The site on NudJ, a phosphatase from Gammaproteobacteria, mixes exposed strand backbone with histidines, acids and nonpolar side chains. A binder has to cover the greasy patches without burying polar groups that lack a partner. Here a helical minibinder of 94 residues is changed stepwise, each variant being built on and compared with the best design so far. All structures and outcomes are predictions, and none has been measured.

Target sequence: MIATIAQDSPRWRPNATVAAVIADGDRFLLVEESDPSTGATVFNQPAGHLEPGEGLIAAVEREVLEETRWHCHVSNYLGVALYTGGNGVTYLRHTFVATALTHDPTKALDPSIIAVHWFSLDEIRHRSQQLRSPLVYKAIEQFIKGQWAPLSLVVDL

Starting design: QHHHDRREAAQFFREVLRLILRLLREKGDAAFEQLRARFGGNAFGPYADYLSRNGLSREFDQLAAIFRRSPNYEEAIAAIEALLREFERRHRRQ

A model of the two together, with the target as the first chain:
């Protein structure tokens, strides 16, 4: 019998997620993935759930490596957004600015990832209906506008 | 105004140097060749712009030049270590 300690208080809670905006010149790193609720192909920043005991910045770096095989460095914060999807799930998504440094092709992509792309802004606009959520494009706009907040706003005790 | 911004950008640059050193030490020529290609193109343009807005354009140019001029990853490591020491000396009280 496995004791469930974290489950003794049935409060509503959003899903805490992290994401990274990463540029290469005028192109942005996006992942092509299958939306598990619809089966549709969508595009997103590298992103995922915060894991127990994990700091937000470490989570971003882990998700980028797992989903794209890029080693990155997180430099800035773009903010937090609250978004409730069509399935009723509410996401509390923290988005960061990161720099892609090296690609490690020796490991396979996460099985949930169909492909990794470097898209121009025009290519992203043409795919606006296939973005995982409105937050994907909004984060890129914030990056382009220079709305790069200091990481000191993110306290990881 | 922007003393906080300059300090943040200096911290960003310092941390990037340390990460690059770790990647070069762990991966050798594989990391070196990728980074050289990326600095030789425009991959880091937005980040160079960020550093430039915060008074650190010379520092970015120094890093890019290391990848342009170094013959191998060992020489790049040595040059980056020197750059980091000089950068730390200039920013020690900041």
């Amino acid at each position: 019998m496995i004791a469930t300690i974290a489950q003794d208080s049935p409060r509503w809670r959003p899903n805490a997620t992290v994401a990274a905006v990463i540029a290469d010149g005028d192109r942005f790193l996006l992942v092509e993935e299958s939306d598990p609720s619809t089966g549709a192909t969508v595009f997103n920043q590298p992103a995922g759930h915060l894991e127990p005991g994990e700091g937000l910045i470490a989570a971003v770096e882990r998700e980028v490596l797992e989903e794209t095989r890029w080693h990155c460095h997180v430099s800035n914060y773009l903010g937090v957004a609250l978004y409730t999807g069509g399935n009723g799930v509410t996401y509390l998504r923290h988005t960061f600015v990161a720099t892609a440094l090296t690609h490690d092709p020796t490991k396979a992509l996460d099985p949930s990832i169909i492909a990794v792309h470097w898209f121009s802004l025009d290519e992203i606009r043409h795919r606006s209906q296939q973005l995982r959520s409105p937050l994907v494009y909004k984060a890129i706009e914030q990056f382009i506008k220079g709305q790069w907040a200091p990481l000191s706003l993110v306290v990881d005790l | 105004q922007h003393h906080h911004d300059r300090r943040e950008a200096a911290q960003f640059f310092r941390e990037v140097l340390r990460l690059i050193l770790r990647l070069l030490r762990e991966k050798g020529d594989a990391a070196f060749e990728q980074l050289r290609a990326r600095f030789g193109g425009n991959a880091f343009g937005p980040y160079a712009d960020y550093l430039s807005r915060n008074g650190l354009s010379r520092e970015f140019d120094q890093l890019a030049a290391i990848f342009r001029r170094s013959p191998n990853y060992e020489e790049a490591i040595a040059a980056i270590e020197a750059l980091l020491r000089e950068f730390e000396r200039r920013h020690r009280r900041q």

The first variant combines Ala31Asn and Arg38Tyr in the binder's second helix and ranks far lower than the start. Ala31 only grazes target Thr102, whereas Arg38 forms a salt bridge with the target's Asp24, lies against Trp70 and hydrogen-bonds to the Ala100 backbone. Tyrosine cannot supply that charge pairing, a plausible cost, but the variant yields no reliable pose and the two changes cannot be separated.

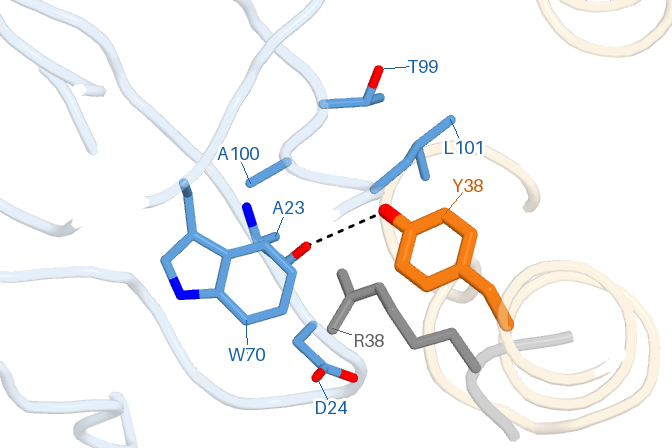
Arg38Tyr is shown with the old side chain in gray, the new one in orange and target residues, including Asp24, Trp70 and Ala100, in blue. Here and below, any dashes link polar atoms that lie close in one sampled model; some don't hold up in repeat predictions, and the text doesn't count them.

With Glu15Tyr, in the first helix, predicted affinity is lower. The glutamate rests against target His73. A bulky ring may fit poorly there, but the complex is too uncertain to show what the tyrosine does.

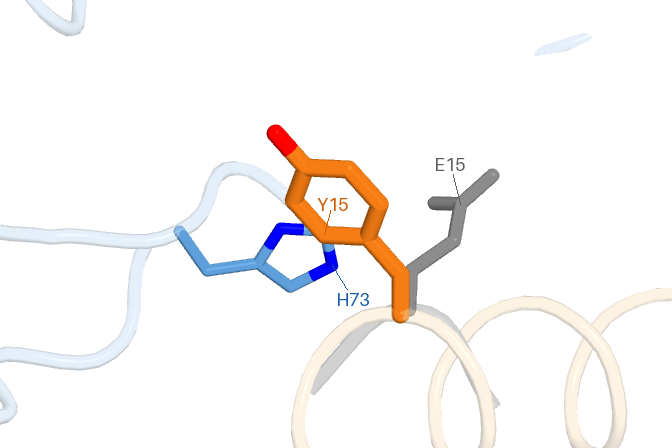
Glu15Tyr is shown beside target His73.

Lys27Tyr, further along that helix, is computed to be favorable and is carried forward. The lysine makes a salt bridge with target Asp104, while the tyrosine lies against both Asp104 and target His71 and hydrogen-bonds to each. A rigid ring tipped with a hydroxyl apparently suits this pair better than a flexible charged chain.

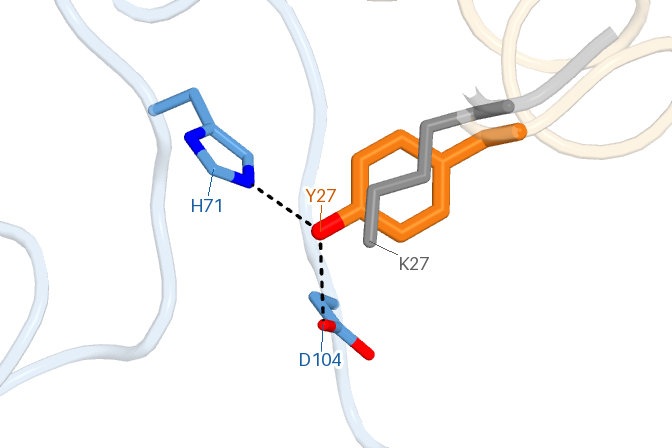
Lys27Tyr is shown with target His71 and Asp104.

Tyr27His makes the modelled interaction weaker. Histidine keeps neither of the tyrosine's hydrogen bonds and only brushes target His71. Although also aromatic and polar, it is probably too short to reach target Asp104, and the binder keeps Tyr27.

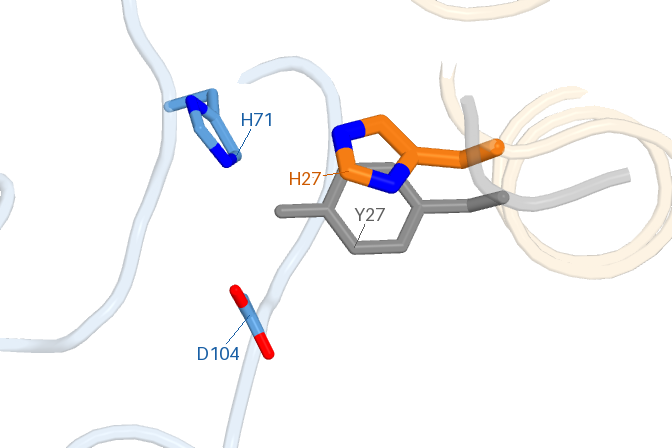
Tyr27His is shown with target His71 and Asp104.

When Leu23Tyr and Tyr47His are made together, predicted affinity is far lower. Leu23, in the first helix, sits against target His71, Leu101 and Thr102. Tyr47, in the third, hydrogen-bonds to the target backbone at Ala23 and Ala98 and touches target Thr99 and Trp148. Crowding at the first position or lost reach at the second could be responsible, but there is no dependable pose to tell them apart.

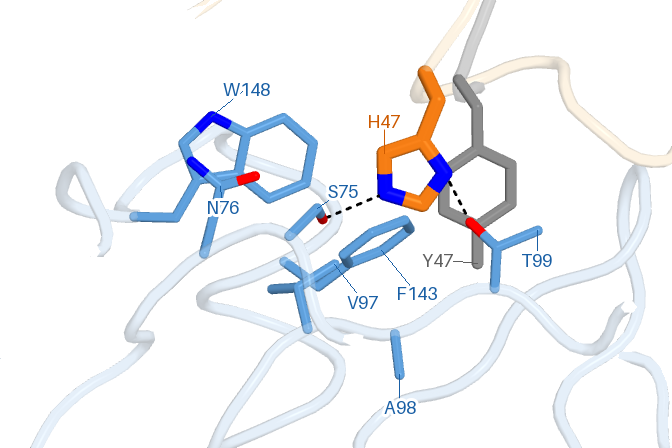
Tyr47His is shown among target residues including Ala98, Thr99 and Trp148.

Leu23Val alone is expected to hurt. Where leucine spans target His71, Leu101 and Thr102, valine scarcely reaches Thr102. Both are nonpolar, so the loss probably reflects length, and the leucine stays.

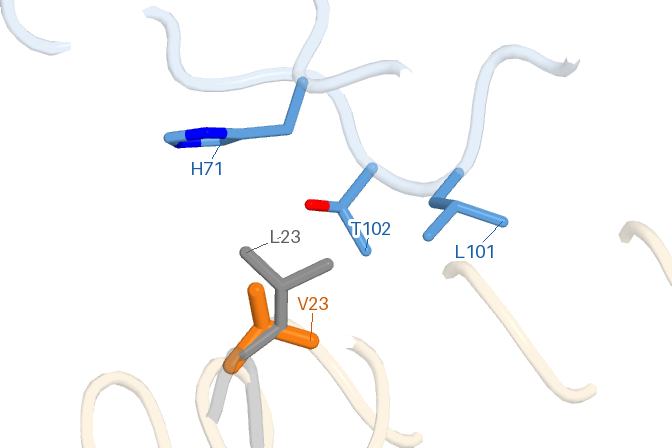
Leu23Val is shown with target His71, Leu101 and Thr102.

Pro46Asn, in the third helix, ranks far higher and joins Tyr27 in the best design so far. Proline lies against target Phe143, asparagine lies against target Trp148, and contacts shift across the interface. Binder Arg38 gains packing with target Ala100 and Leu101, and binder Tyr47 gains a hydrogen bond to the target's His73 backbone. Meanwhile the binder's Glu8, Glu15 and Ala43 lose contacts with target Pro150, His73 and Gly25, respectively. Replacing proline restores a backbone NH and eases a conformational restraint, so the gain may come from a reseated binder more than from the new side chain's own contact.

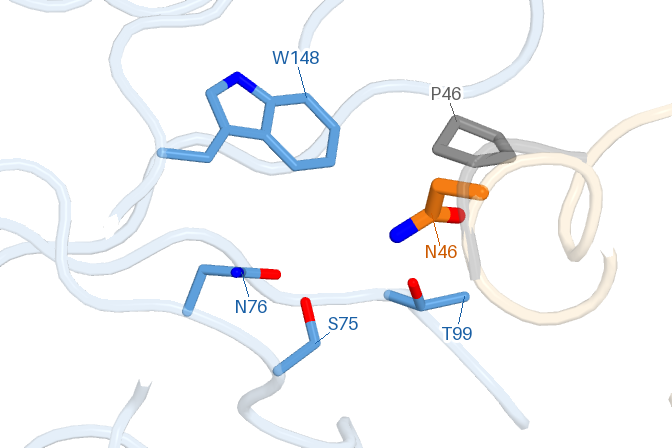
Pro46Asn is shown near target Ser75, Asn76, Thr99 and Trp148, with the old binder overlaid on the new pose.

Next door, Tyr47Phe makes the modelled interaction stronger and is kept. The tyrosine hydrogen-bonds to target His73 and Thr99 and touches target Ser75, whereas phenylalanine retains only packing against Thr99. Binder Glu8 regains target Pro150 and bonds to the target backbone at Leu151 and Ser152, while binder Leu19 and Arg38 lose some packing. Burying a hydroxyl means stripping it of water, and its bonds here may not repay that cost.

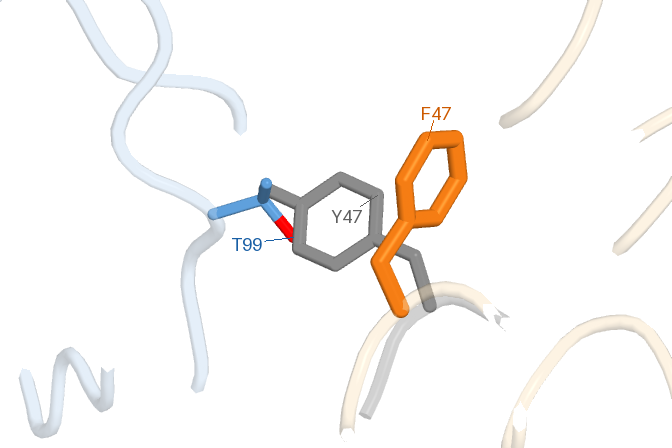
Tyr47Phe is shown beside target Thr99, with the old binder overlaid on the new pose.

The pair Glu15Ser and Arg85Ala is computed to be strongly unfavorable. Serine still touches target His73 but lacks the hydrogen bond that glutamate now makes to it, and binder Ala43 loses a backbone bond to target Gly25. Position 85, in the binder's fifth helix, has no lasting target contact with either side chain. These differences hardly explain so large a drop, and either change might instead unsettle the binder's own fold.

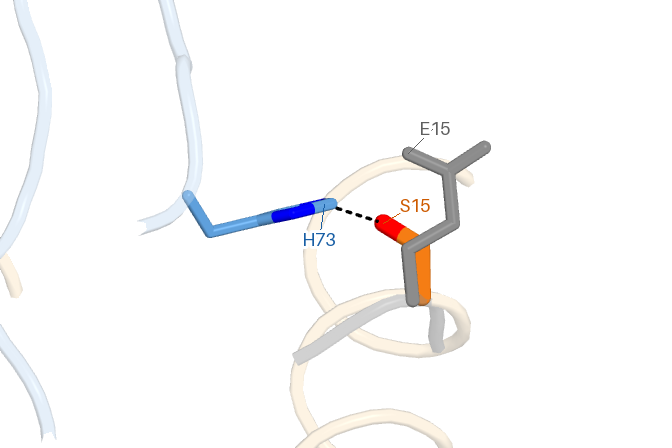
Glu15Ser is shown beside target His73.

Val16Phe, in the first helix, ranks lower. Valine touches target His73, and phenylalanine extends to target Leu101 as well. Several binder neighbors gain contacts, but binder Glu15 loses its hold on His73 and binder Phe12 leaves target Val74. The larger ring may disturb an already fitted patch, so added contact need not mean a better design.

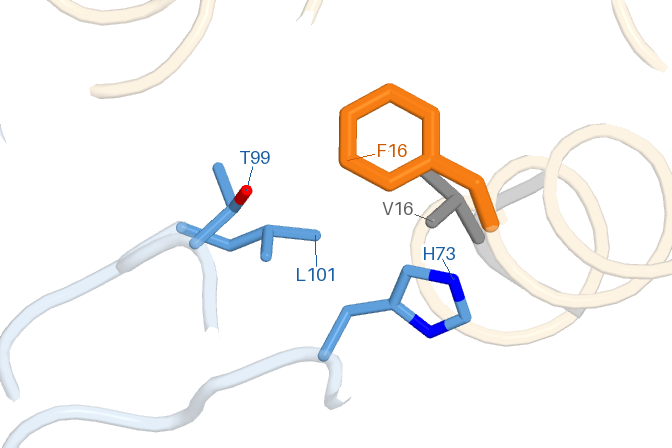
Val16Phe is shown with target His73, Thr99 and Leu101.

With Phe12Gln and Leu19Val, both in the first helix, predicted affinity is higher, and both are carried forward. Phe12 covers target His73, Val74 and Ser75. Glutamine stays against Ser75 and hydrogen-bonds to His73 through both side chain and backbone, while Val19 preserves the leucine's contact with target Leu101. Elsewhere, binder Asn46 gains a bond to the target's Ala23 backbone, and binder Glu8 and Glu15 lose hydrogen bonds. An amide plausibly suits the polar histidine and serine better than a phenyl ring does, but neither change is tested alone.

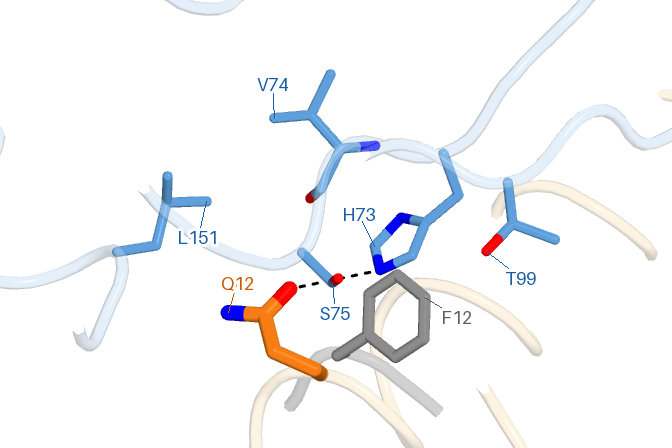
Phe12Gln is shown among target residues including His73, Val74 and Ser75.

Combining Glu8Phe with Leu35Arg makes the modelled interaction much weaker. In the first helix, phenylalanine touches target Pro150 and Ser152 but gives up glutamate's hydrogen bond to the serine. In the second, leucine covers target Leu101 and Thr102, whereas arginine leaves Thr102 and bonds to the target backbone at Ala100 and Leu101. Binder Arg38 loses its contacts with Ala100, which suggests that the two arginines compete, although Glu8Phe may share the blame.

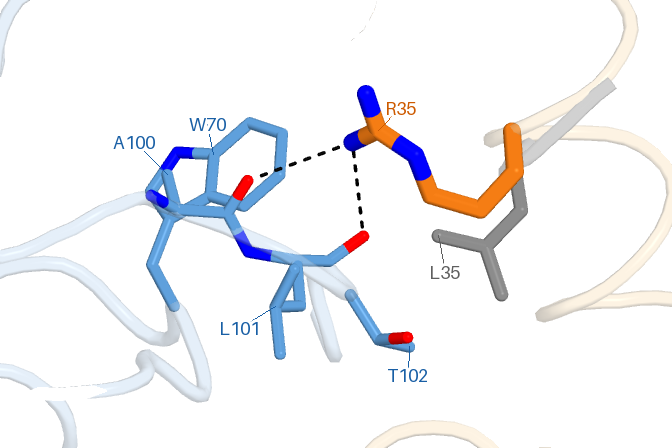
Leu35Arg is shown with target Trp70, Ala100, Leu101 and Thr102.

Asn42Asp, in the third helix, leaves predicted affinity about the same and is not adopted. Both residues make the same main-chain hydrogen bond with target Gly25, a contact that should depend little on side-chain charge.

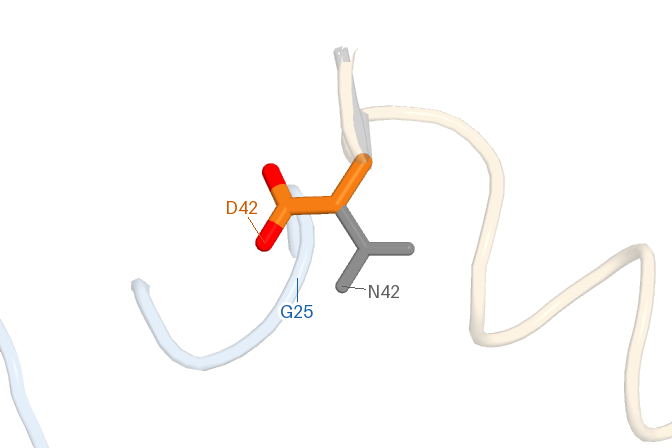
Asn42Asp is shown beside target Gly25.

Tyr50Trp, in the same helix, ranks about level with the best design so far, so tyrosine remains. Either ring lies against target Asn76 and Trp148, and the larger one finds no new partner.

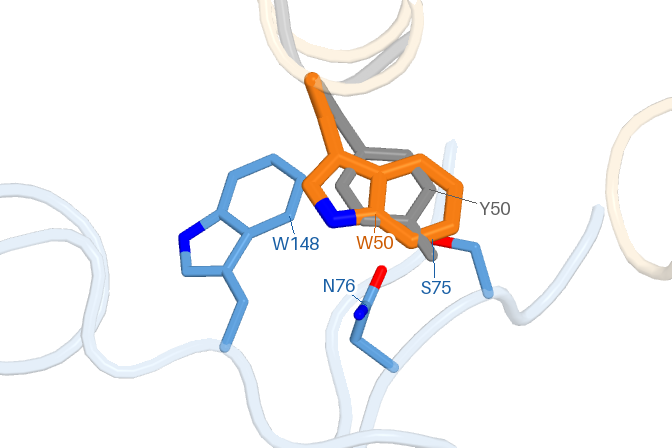
Tyr50Trp is shown with target Ser75, Asn76 and Trp148.

Glu15Arg is computed to be roughly neutral and is not kept. By this stage the glutamate only skims target His73, and arginine makes similarly faint contact with His73 and target Leu151, while binder Gln12 loses its side-chain bond to the histidine. The tolerance of a reversed charge suggests that this position is now peripheral, which it may not be in the designs that receive tyrosine and serine.

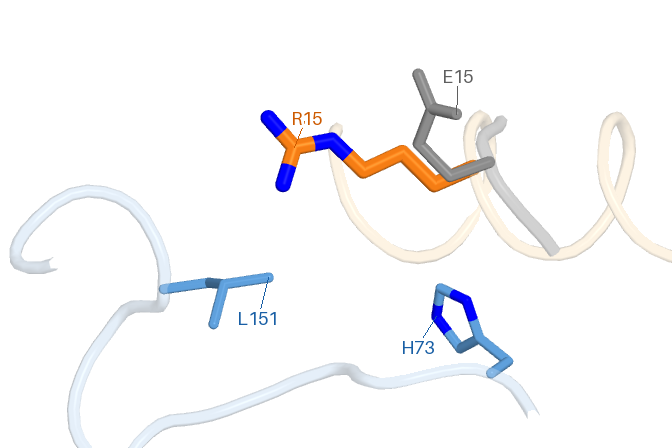
Glu15Arg is shown with target His73 and Leu151.

Asn42Gly lowers predicted affinity. Glycine keeps the main-chain bond to target Gly25 and adds one to target Asp24, but the binder's Gln12, Arg38 and Asn46 lose hydrogen bonds to target His73, Leu101 and Ala23, respectively. Since aspartate is tolerated here, glycine's flexibility is a likelier cause than loss of the amide.

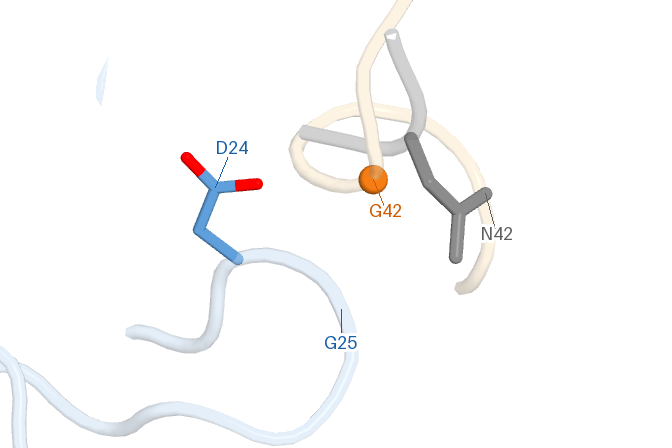
Asn42Gly is shown with target Asp24 and Gly25.

The best design overall carries Phe12Gln, Leu19Val, Lys27Tyr, Pro46Asn and Tyr47Phe. It ranks far higher than the start, and its interface is predicted with confidence.

Final design: QHHHDRREAAQQFREVLRVILRLLREYGDAAFEQLRARFGGNAFGNFADYLSRNGLSREFDQLAAIFRRSPNYEEAIAAIEALLREFERRHRRQ

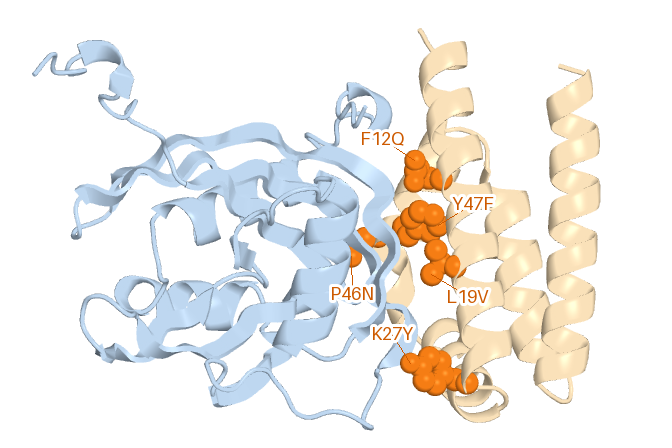
The whole final complex is shown with the target in pale blue, the binder in pale orange and the side chains that differ from the start as orange spheres.

The predictions favor a nonpolar center over target Leu101, supplied by the binder's Val16, Val19, Ile20, Leu23, Leu35 and Phe44. Size appears to matter there, with leucine preferred to valine at binder position 23 and valine to phenylalanine at 16. In the third helix they favor asparagine over proline at 46, the largest predicted gain, along with phenylalanine at 47 against target His73 and Ser75. Either tyrosine or tryptophan serves at binder position 50, against target Trp148.

Around that center, the favored design has polar side chains long enough to reach their partners: binder Tyr27 to target His71 and Asp104, binder Arg38 to target Asp24 and the nearby strand backbone, and binder Gln12 to target His73. Support for the last two comes only from paired changes. The predictions argue against histidine at binder position 27, glycine at 42 and tyrosine at 15, and, less certainly, against an arginine at 35 that competes for the backbone held by Arg38.